# Designing a minibinder for a DUF2283 protein

The target was a DUF2283 domain-containing protein from Thermoactinomycetaceae.

Target sequence: MAYVHLVSNNRNIKVKNTDELEENSDLNLDFDASGKVIGIEFFGFTALKFRDMNNVKKIYTKNQSDKGIIYSFRLADIKPKKSVQVNGLVLYFKGEEFEDFVGLDITDVNLYGREILDSLTI

Its site took in the N-terminal strand around Y3 and H5, acidic strand residues such as D30 and E41, a helical stretch around L48 and F50, and the loop from N54 to I59.

The binder began as this 76-residue sequence: MEIYSFRPTPKGLERLVGYIQEGDYEAIEIFLESADFFIANSPRSDDSVPITVERDGRRYRLRWRDPNGRLREVPV

Predicted structure:
Amino acid sequence: MAYVHLVSNNRNIKVKNTDELEENSDLNLDFDASGKVIGIEFFGFTALKFRDMNNVKKIYTKNQSDKGIIYSFRLADIKPKKSVQVNGLVLYFKGEEFEDFVGLDITDVNLYGREILDSLTI
Amino acid sequence: MEIYSFRPTPKGLERLVGYIQEGDYEAIEIFLESADFFIANSPRSDDSVPITVERDGRRYRLRWRDPNGRLREVPV
């Protein structure tokens, strides 16, 4: 299995609960007390996509959109066919049945904190 | 014989236990191969569970401590 930290993990990060994504059970979402996703646990073939990304410290690309600044993480330069919206976060999938996770966007910068997101930006 | 150490979430541990009990060797090997993939190189969450897996051919033995400190083991 692989794990992605969406925020800088310091000694005060605390998981309140973990839920499987309904659309794809190979993703387990860790939520903090404020209800934001702070990490994602990946299983199956999805986890193997991270093989060449161990110890990567900066994962986001900062982008301008018509709705403001977004922070994007991508495993591949592929146009997604499906997406799932979670609190302040959009998960993207290549397949019509939500297979093949390809990336995510942080869409609520205030929920996540701009300083934290900037610290994880390429 | 090989020994692996990781810190999955409680749901990750539950999934690995299921794989071992069912003898799903492909799922176990994918789990082991991907177990150290971390992005942002951050410390694990505070609810992660330290575990060990001993592998001897197709035999897997998983050991961990539950929240009450009791040693747990899943042999095949």

All structures and binding effects were computed rather than measured, and they may be mistaken.

## Step 1: K11R, R15K, F38L

Relative to the starting design, K11R, R15K and F38L gave an equivalent predicted binder. The helix 1 edits conserved charge, and the strand 2 edit kept a hydrophobic side chain. Neither design could be placed reliably on the target, and the start remained the working design.

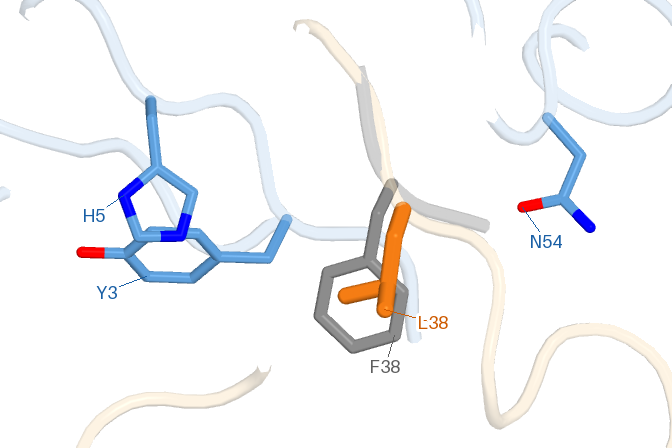
Binder edit F38L, with the old side chain gray, the new one orange, and target Y3, H5 and N54 blue. Each close-up shows one of several predicted models, with close polar atoms joined by dashes; the text follows the consensus of the predictions, so the two can differ.

## Step 2: R15M, R44Y

In silico, R15M and R44Y lowered affinity and were dropped. They removed positive charge from helix 1 and a loop, but no dependable pose was available to explain the loss.

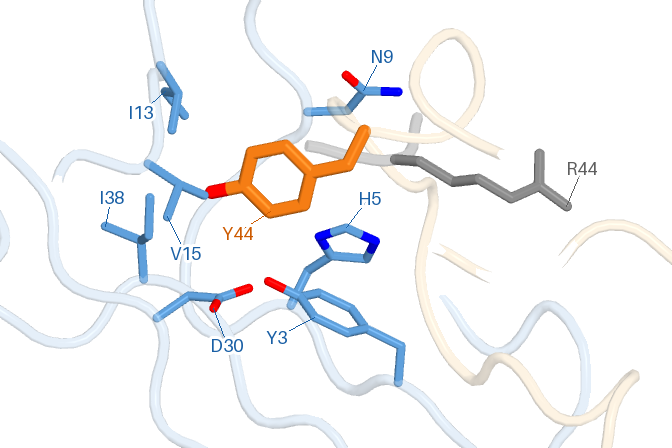
Binder edit R44Y with target Y3, H5 and D30.

## Step 3: I30M, D46Y

For the I30M and D46Y variant, predicted binding strength persisted. Binder M30 in helix 2 met target G44 and F45, while loop residue Y46 lay against target Y3 and H5 and hydrogen-bonded to the backbone of V7 and I38. The better-defined pose brought no clear advantage, and neither edit was kept.

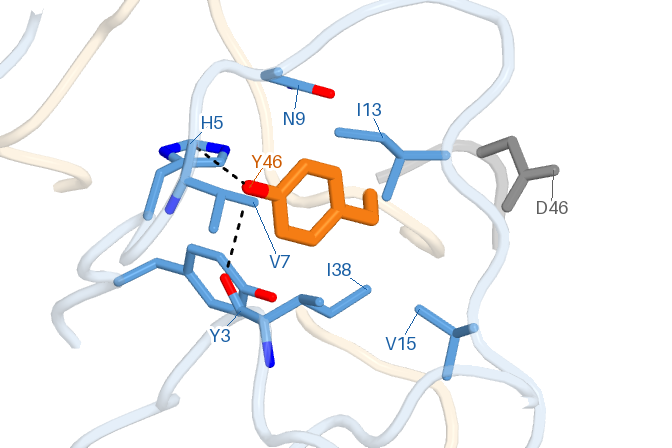
Binder edit D46Y with target Y3, H5, V7 and I38, the old binder overlaid on the new pose.

## Step 4: R15G, F31L, D36E

R15G, F31L and D36E were expected to make binding weaker and were discarded. Glycine can destabilize a helix, and leucine removed an aromatic ring from helix 2, but the uncertain pose left the cause open.

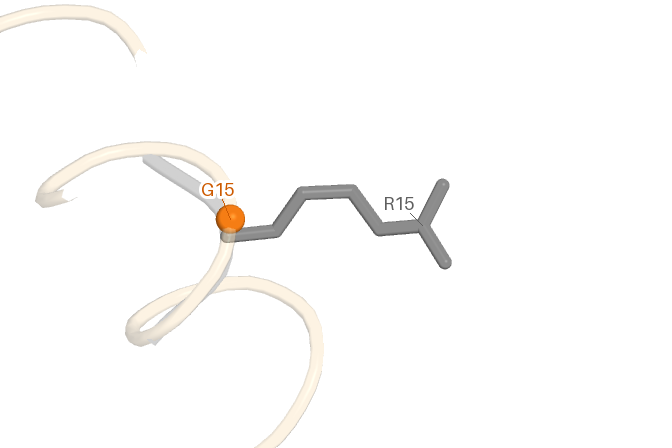
Binder edit R15G, the old binder overlaid on the new pose, with no target residue near enough to draw.

## Step 5: P43H

The P43H variant was modelled as an equally effective binder and was not retained. The binder's new loop histidine touched target N9 and bonded through its backbone to target H5, without evident benefit.

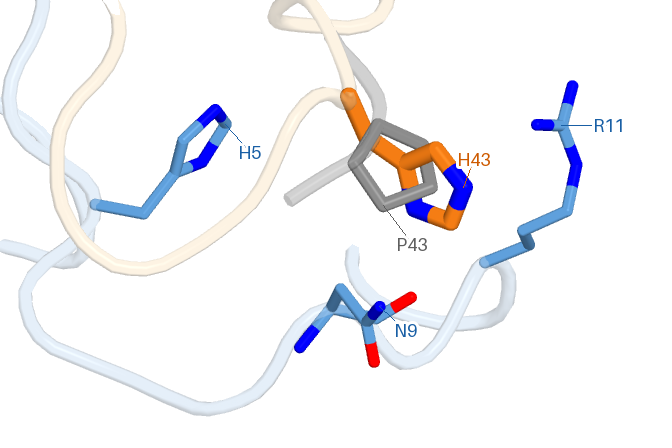
Binder edit P43H with target H5, N9 and R11.

## Step 6: I39V, A40P, D47N

Relative to the working design, I39V, A40P and D47N made a far better predicted binder, and all were kept. The previously uncertain pose became defined, with binder loop residue N47 resting on target V15 and hydrogen-bonding to T18 and D30. A neutral amide plausibly suited that acidic neighbor better than aspartate had. Binder V39 in strand 2 only grazed target N54 and V56, and binder P40 made no lasting contact, but either might have reshaped the backbone.

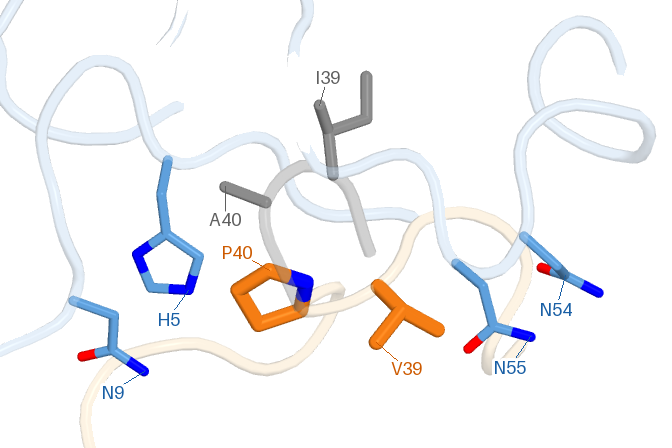
Binder edits I39V and A40P with target H5, N9, N54 and N55, the old binder overlaid on the new pose.

## Step 7: N47Q

In silico, N47Q lowered affinity and was rejected. Glutamine still touched target V15 but lost the hydrogen bonds to T18 and D30, suggesting that its extra methylene misplaced the amide.

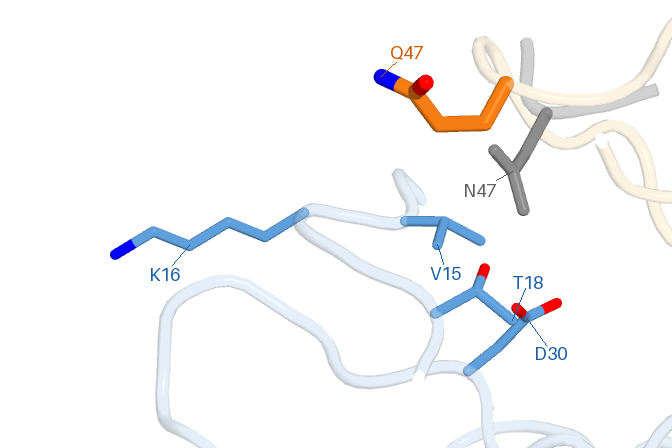
Binder edit N47Q with target V15, T18 and D30.

## Step 8: T9R, E33V

For the T9R and E33V variant, computed binding strength shrank. Binder loop residue R9 reached target Y3 and formed a salt bridge with D30, but gave up threonine's side-chain hydrogen bond to target E41. In helix 2, valine lost glutamate's salt bridge to target R51 and most of its packing on L48. Binder N47 also lost its hydrogen bonds. Neither edit was kept.

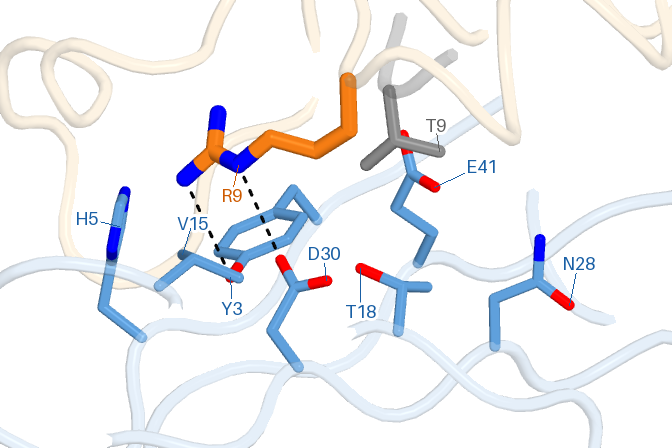
Binder edit T9R with target Y3, D30 and E41.

## Step 9: K11L, I30F

K11L and I30F were expected to make binding far weaker and were dropped. Binder K11 had lain against target T18 and D19, and binder I30 against target G44, F45 and L48; now the pose became unreliable. Losing a positive charge near an acid, or crowding the helical patch with a ring, could have been responsible.

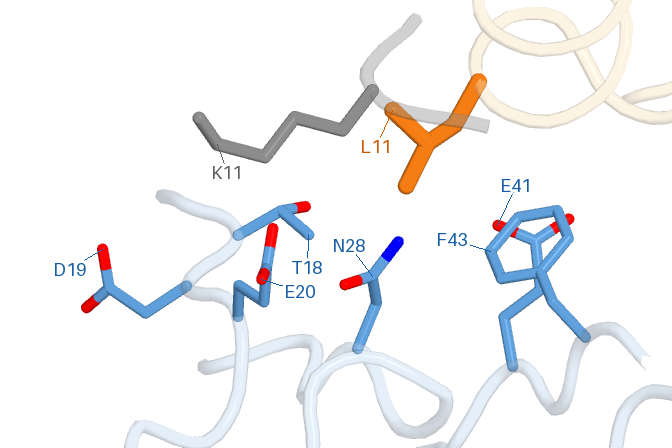
Binder edit K11L with target T18, D19 and E20.

## Step 10: T9S, F38T, P40N, N41P

The variant with T9S, F38T, P40N and N41P was a stronger predicted binder and became the working design. Unlike proline, binder N40 hydrogen-bonded to the backbones of target H5 and V56 and nestled against I59 and L120. Binder T38 gave up packing on target F50 and M53 but gained a backbone bond to N55, which binder P41 also touched. Binder S9 kept the bonds to target E41.

Binder F37 and V39 now paired with the backbone of target Y3, although binder N47 lost its bond to target D30. The edits seemed jointly to improve strand pairing.

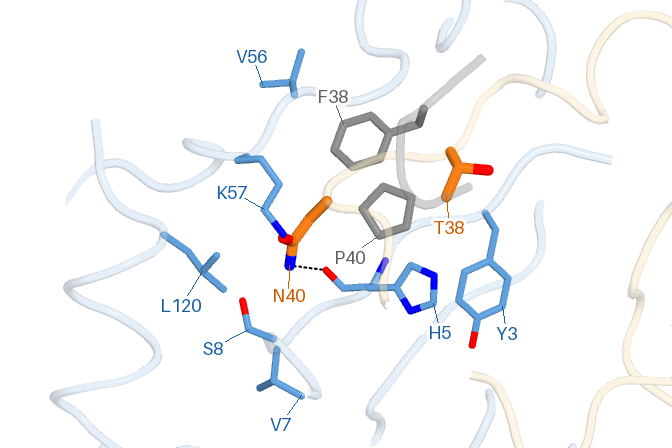
Binder edits F38T and P40N with target Y3, H5, V56 and L120.

## Step 11: S42E

Relative to the working design, S42E made a poorer predicted binder and was set aside. Serine had touched target H5 and N9; the loop glutamate left N9 but gained a hydrogen bond to target S8 and a salt bridge to K57. Elsewhere, binder S9 and D46 lost contact with target T18 and K14, respectively, perhaps outweighing those gains.

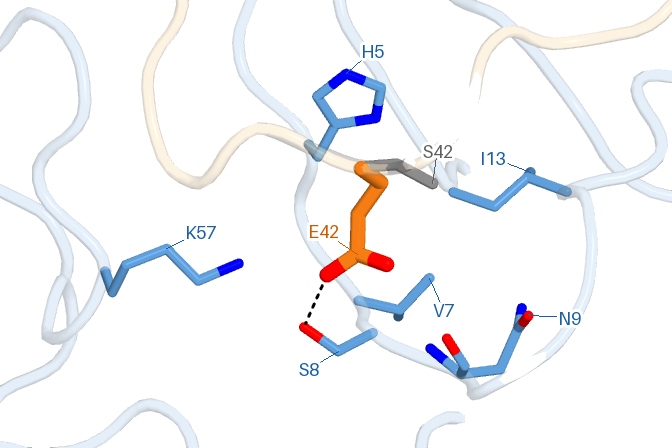
Binder edit S42E with target H5, S8, I13 and K57.

## Step 12: D36L, S42E

In silico, D36L with S42E raised affinity, and both were kept. Binder E42 again paired with target K57, now also hydrogen-bonding to H5 and N9. Binder A35 gained a backbone bond to target M1, and binder R44 a salt bridge to target D30.

Only D36L distinguished this variant from the previous one, yet leucine in helix 2 simply kept aspartate's backbone bond to target N54. Its benefit alongside binder E42 was therefore probably indirect.

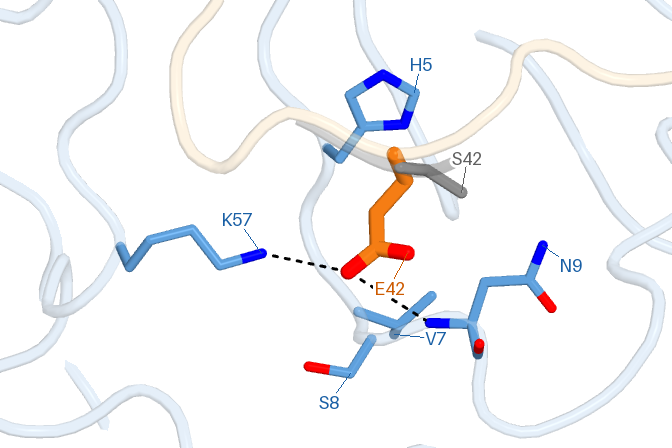
Binder edit S42E with target H5, S8, N9 and K57.

## Step 13: N40D

For the N40D variant, predicted binding strength shrank sharply, so asparagine stayed. It had hydrogen-bonded to target H5, V7, V56 and K57 and packed against I59 and L120, whereas aspartate merely touched H5. The two are similar in shape, so the likely causes were the loss of a hydrogen-bond donor and the cost of burying a charge. A new salt bridge from binder K11 to target E20 did not compensate.

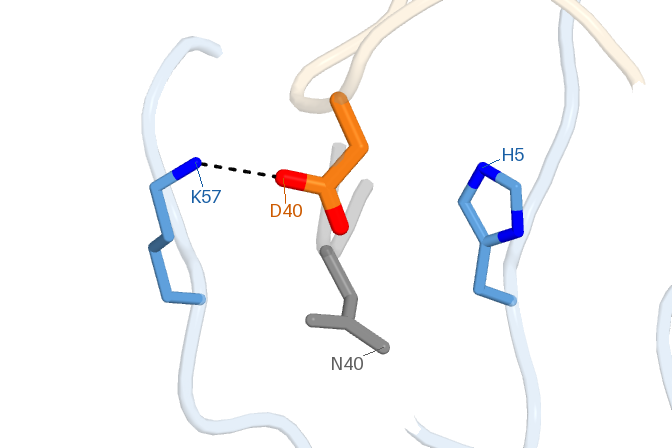
Binder edit N40D with target H5 and K57, the old binder overlaid on the new pose.

## Step 14: T38F

T38F was expected to make binding weaker and was discarded. The restored ring added packing on target Y3 and H5, and the backbone bonds to N54 and N55 survived. However, binder E42 lost its hydrogen bond to target N9, hinting that the bulk disturbed the neighboring loop.

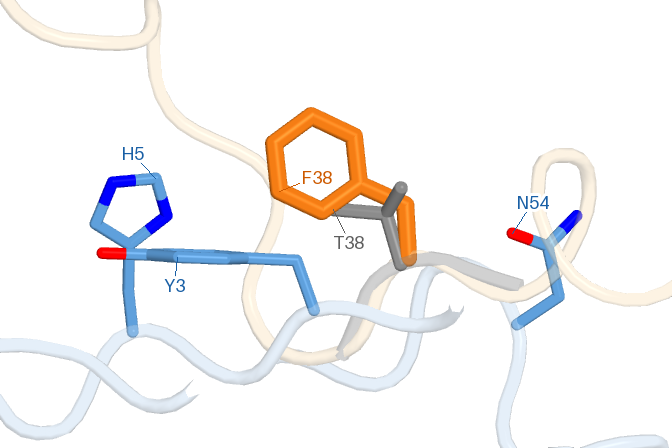
Binder edit T38F with target Y3, H5 and N54.

## Step 15: I30A, S34N, N40S, N47Q

The variant with I30A, S34N, N40S and N47Q was a far weaker predicted binder and was rejected. Binder I30 had touched target G44 and L48, binder S34 had bonded to target M1, and the two asparagines had held target contacts around H5 and V15. No trustworthy pose remained, so the damage could not be traced to one edit.

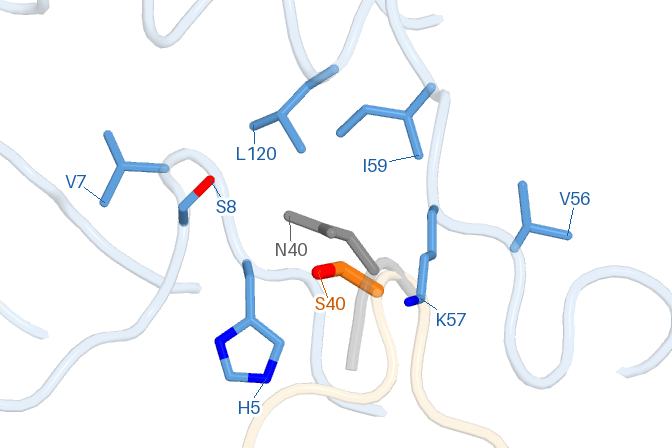
Binder edit N40S with target H5, V7, V56 and K57.

## Step 16: P8A

Relative to the working design, P8A made a better predicted binder and was kept. This strand 1 position touched target M1 both before and after. The new contacts lay elsewhere, as binder S45 and N47 hydrogen-bonded to the backbone of target V15. Removing proline's constraint may have let the binder settle more favorably.

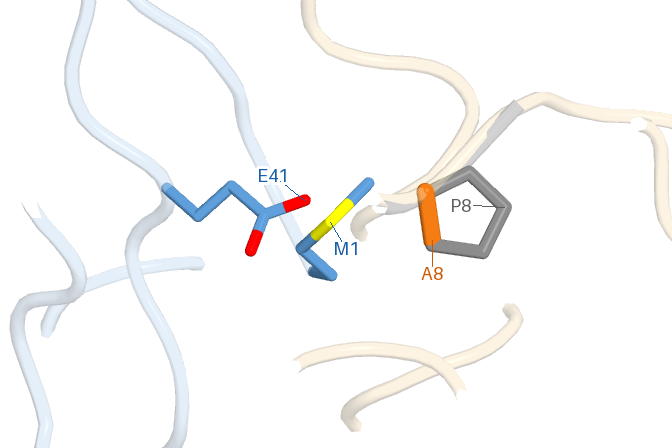
Binder edit P8A with target M1 and E41.

## Step 17: E22Q, L36P, F37L, N40S

In silico, E22Q, L36P, F37L and N40S greatly lowered affinity, and none was kept. Binder P36, lacking a backbone NH, lost the bond to target N54. Binder L37 no longer reached target L48, and the short S40 lost asparagine's side-chain bonds to target H5, V7 and K57. Any of these could have contributed. Binder position 22 in helix 1 made no stable contact either way.

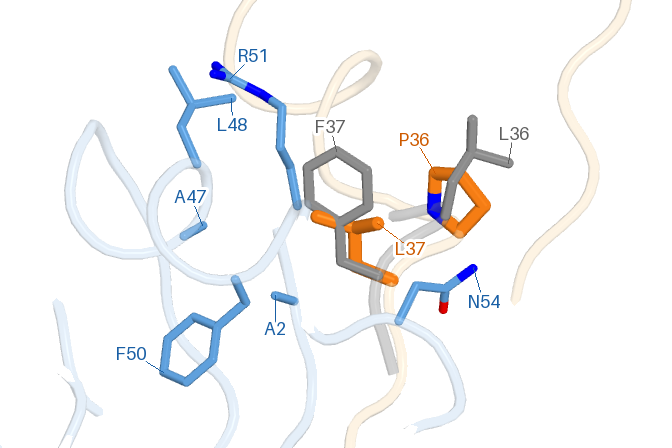
Binder edits F37L and L36P with target L48, F50, R51 and N54.

## What this target wants

The best design came from step 16, with a confidently modelled interface and far better predicted binding than the start. It carried P8A, T9S, D36L, F38T, I39V, A40N, N41P, S42E and D47N.

Final sequence: MEIYSFRASPKGLERLVGYIQEGDYEAIEIFLESALFTVNPEPRSDNSVPITVERDGRRYRLRWRDPNGRLREVPV

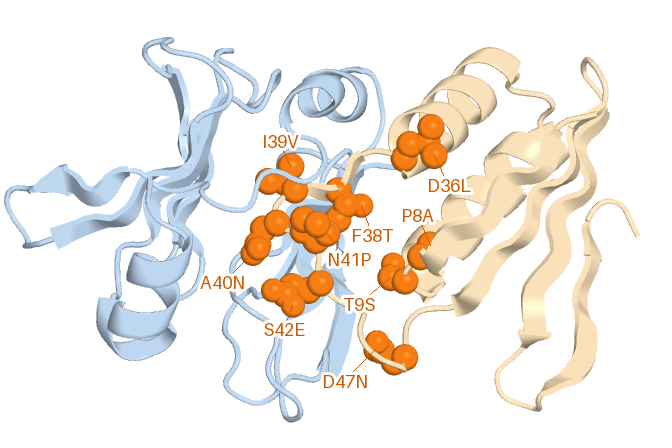
The final complex, with the target pale blue, the binder pale orange and side chains changed from the start as orange spheres.

The predictions favored a binder strand paired with target Y3 and H5, with hydrophobic F37 and V39 covering the patch around target F50. The clearest side-chain preference was asparagine at binder position 40, whose amide could bond to the target's backbone. Threonine was preferred to phenylalanine at binder position 38, asparagine to glutamine at 47, and alanine to proline at 8.

Around this core, binder I30 covered target G44, F45 and L48. Binder K11, R15 and R44 met the target's acids, while binder E33 and E42 met target R51 and K57, with E42 favored only alongside binder L36. The predictions argued against aspartate at binder position 40 and, less certainly because the edits came in groups, against serine there, proline at 36, and a ring or a very small side chain at 30.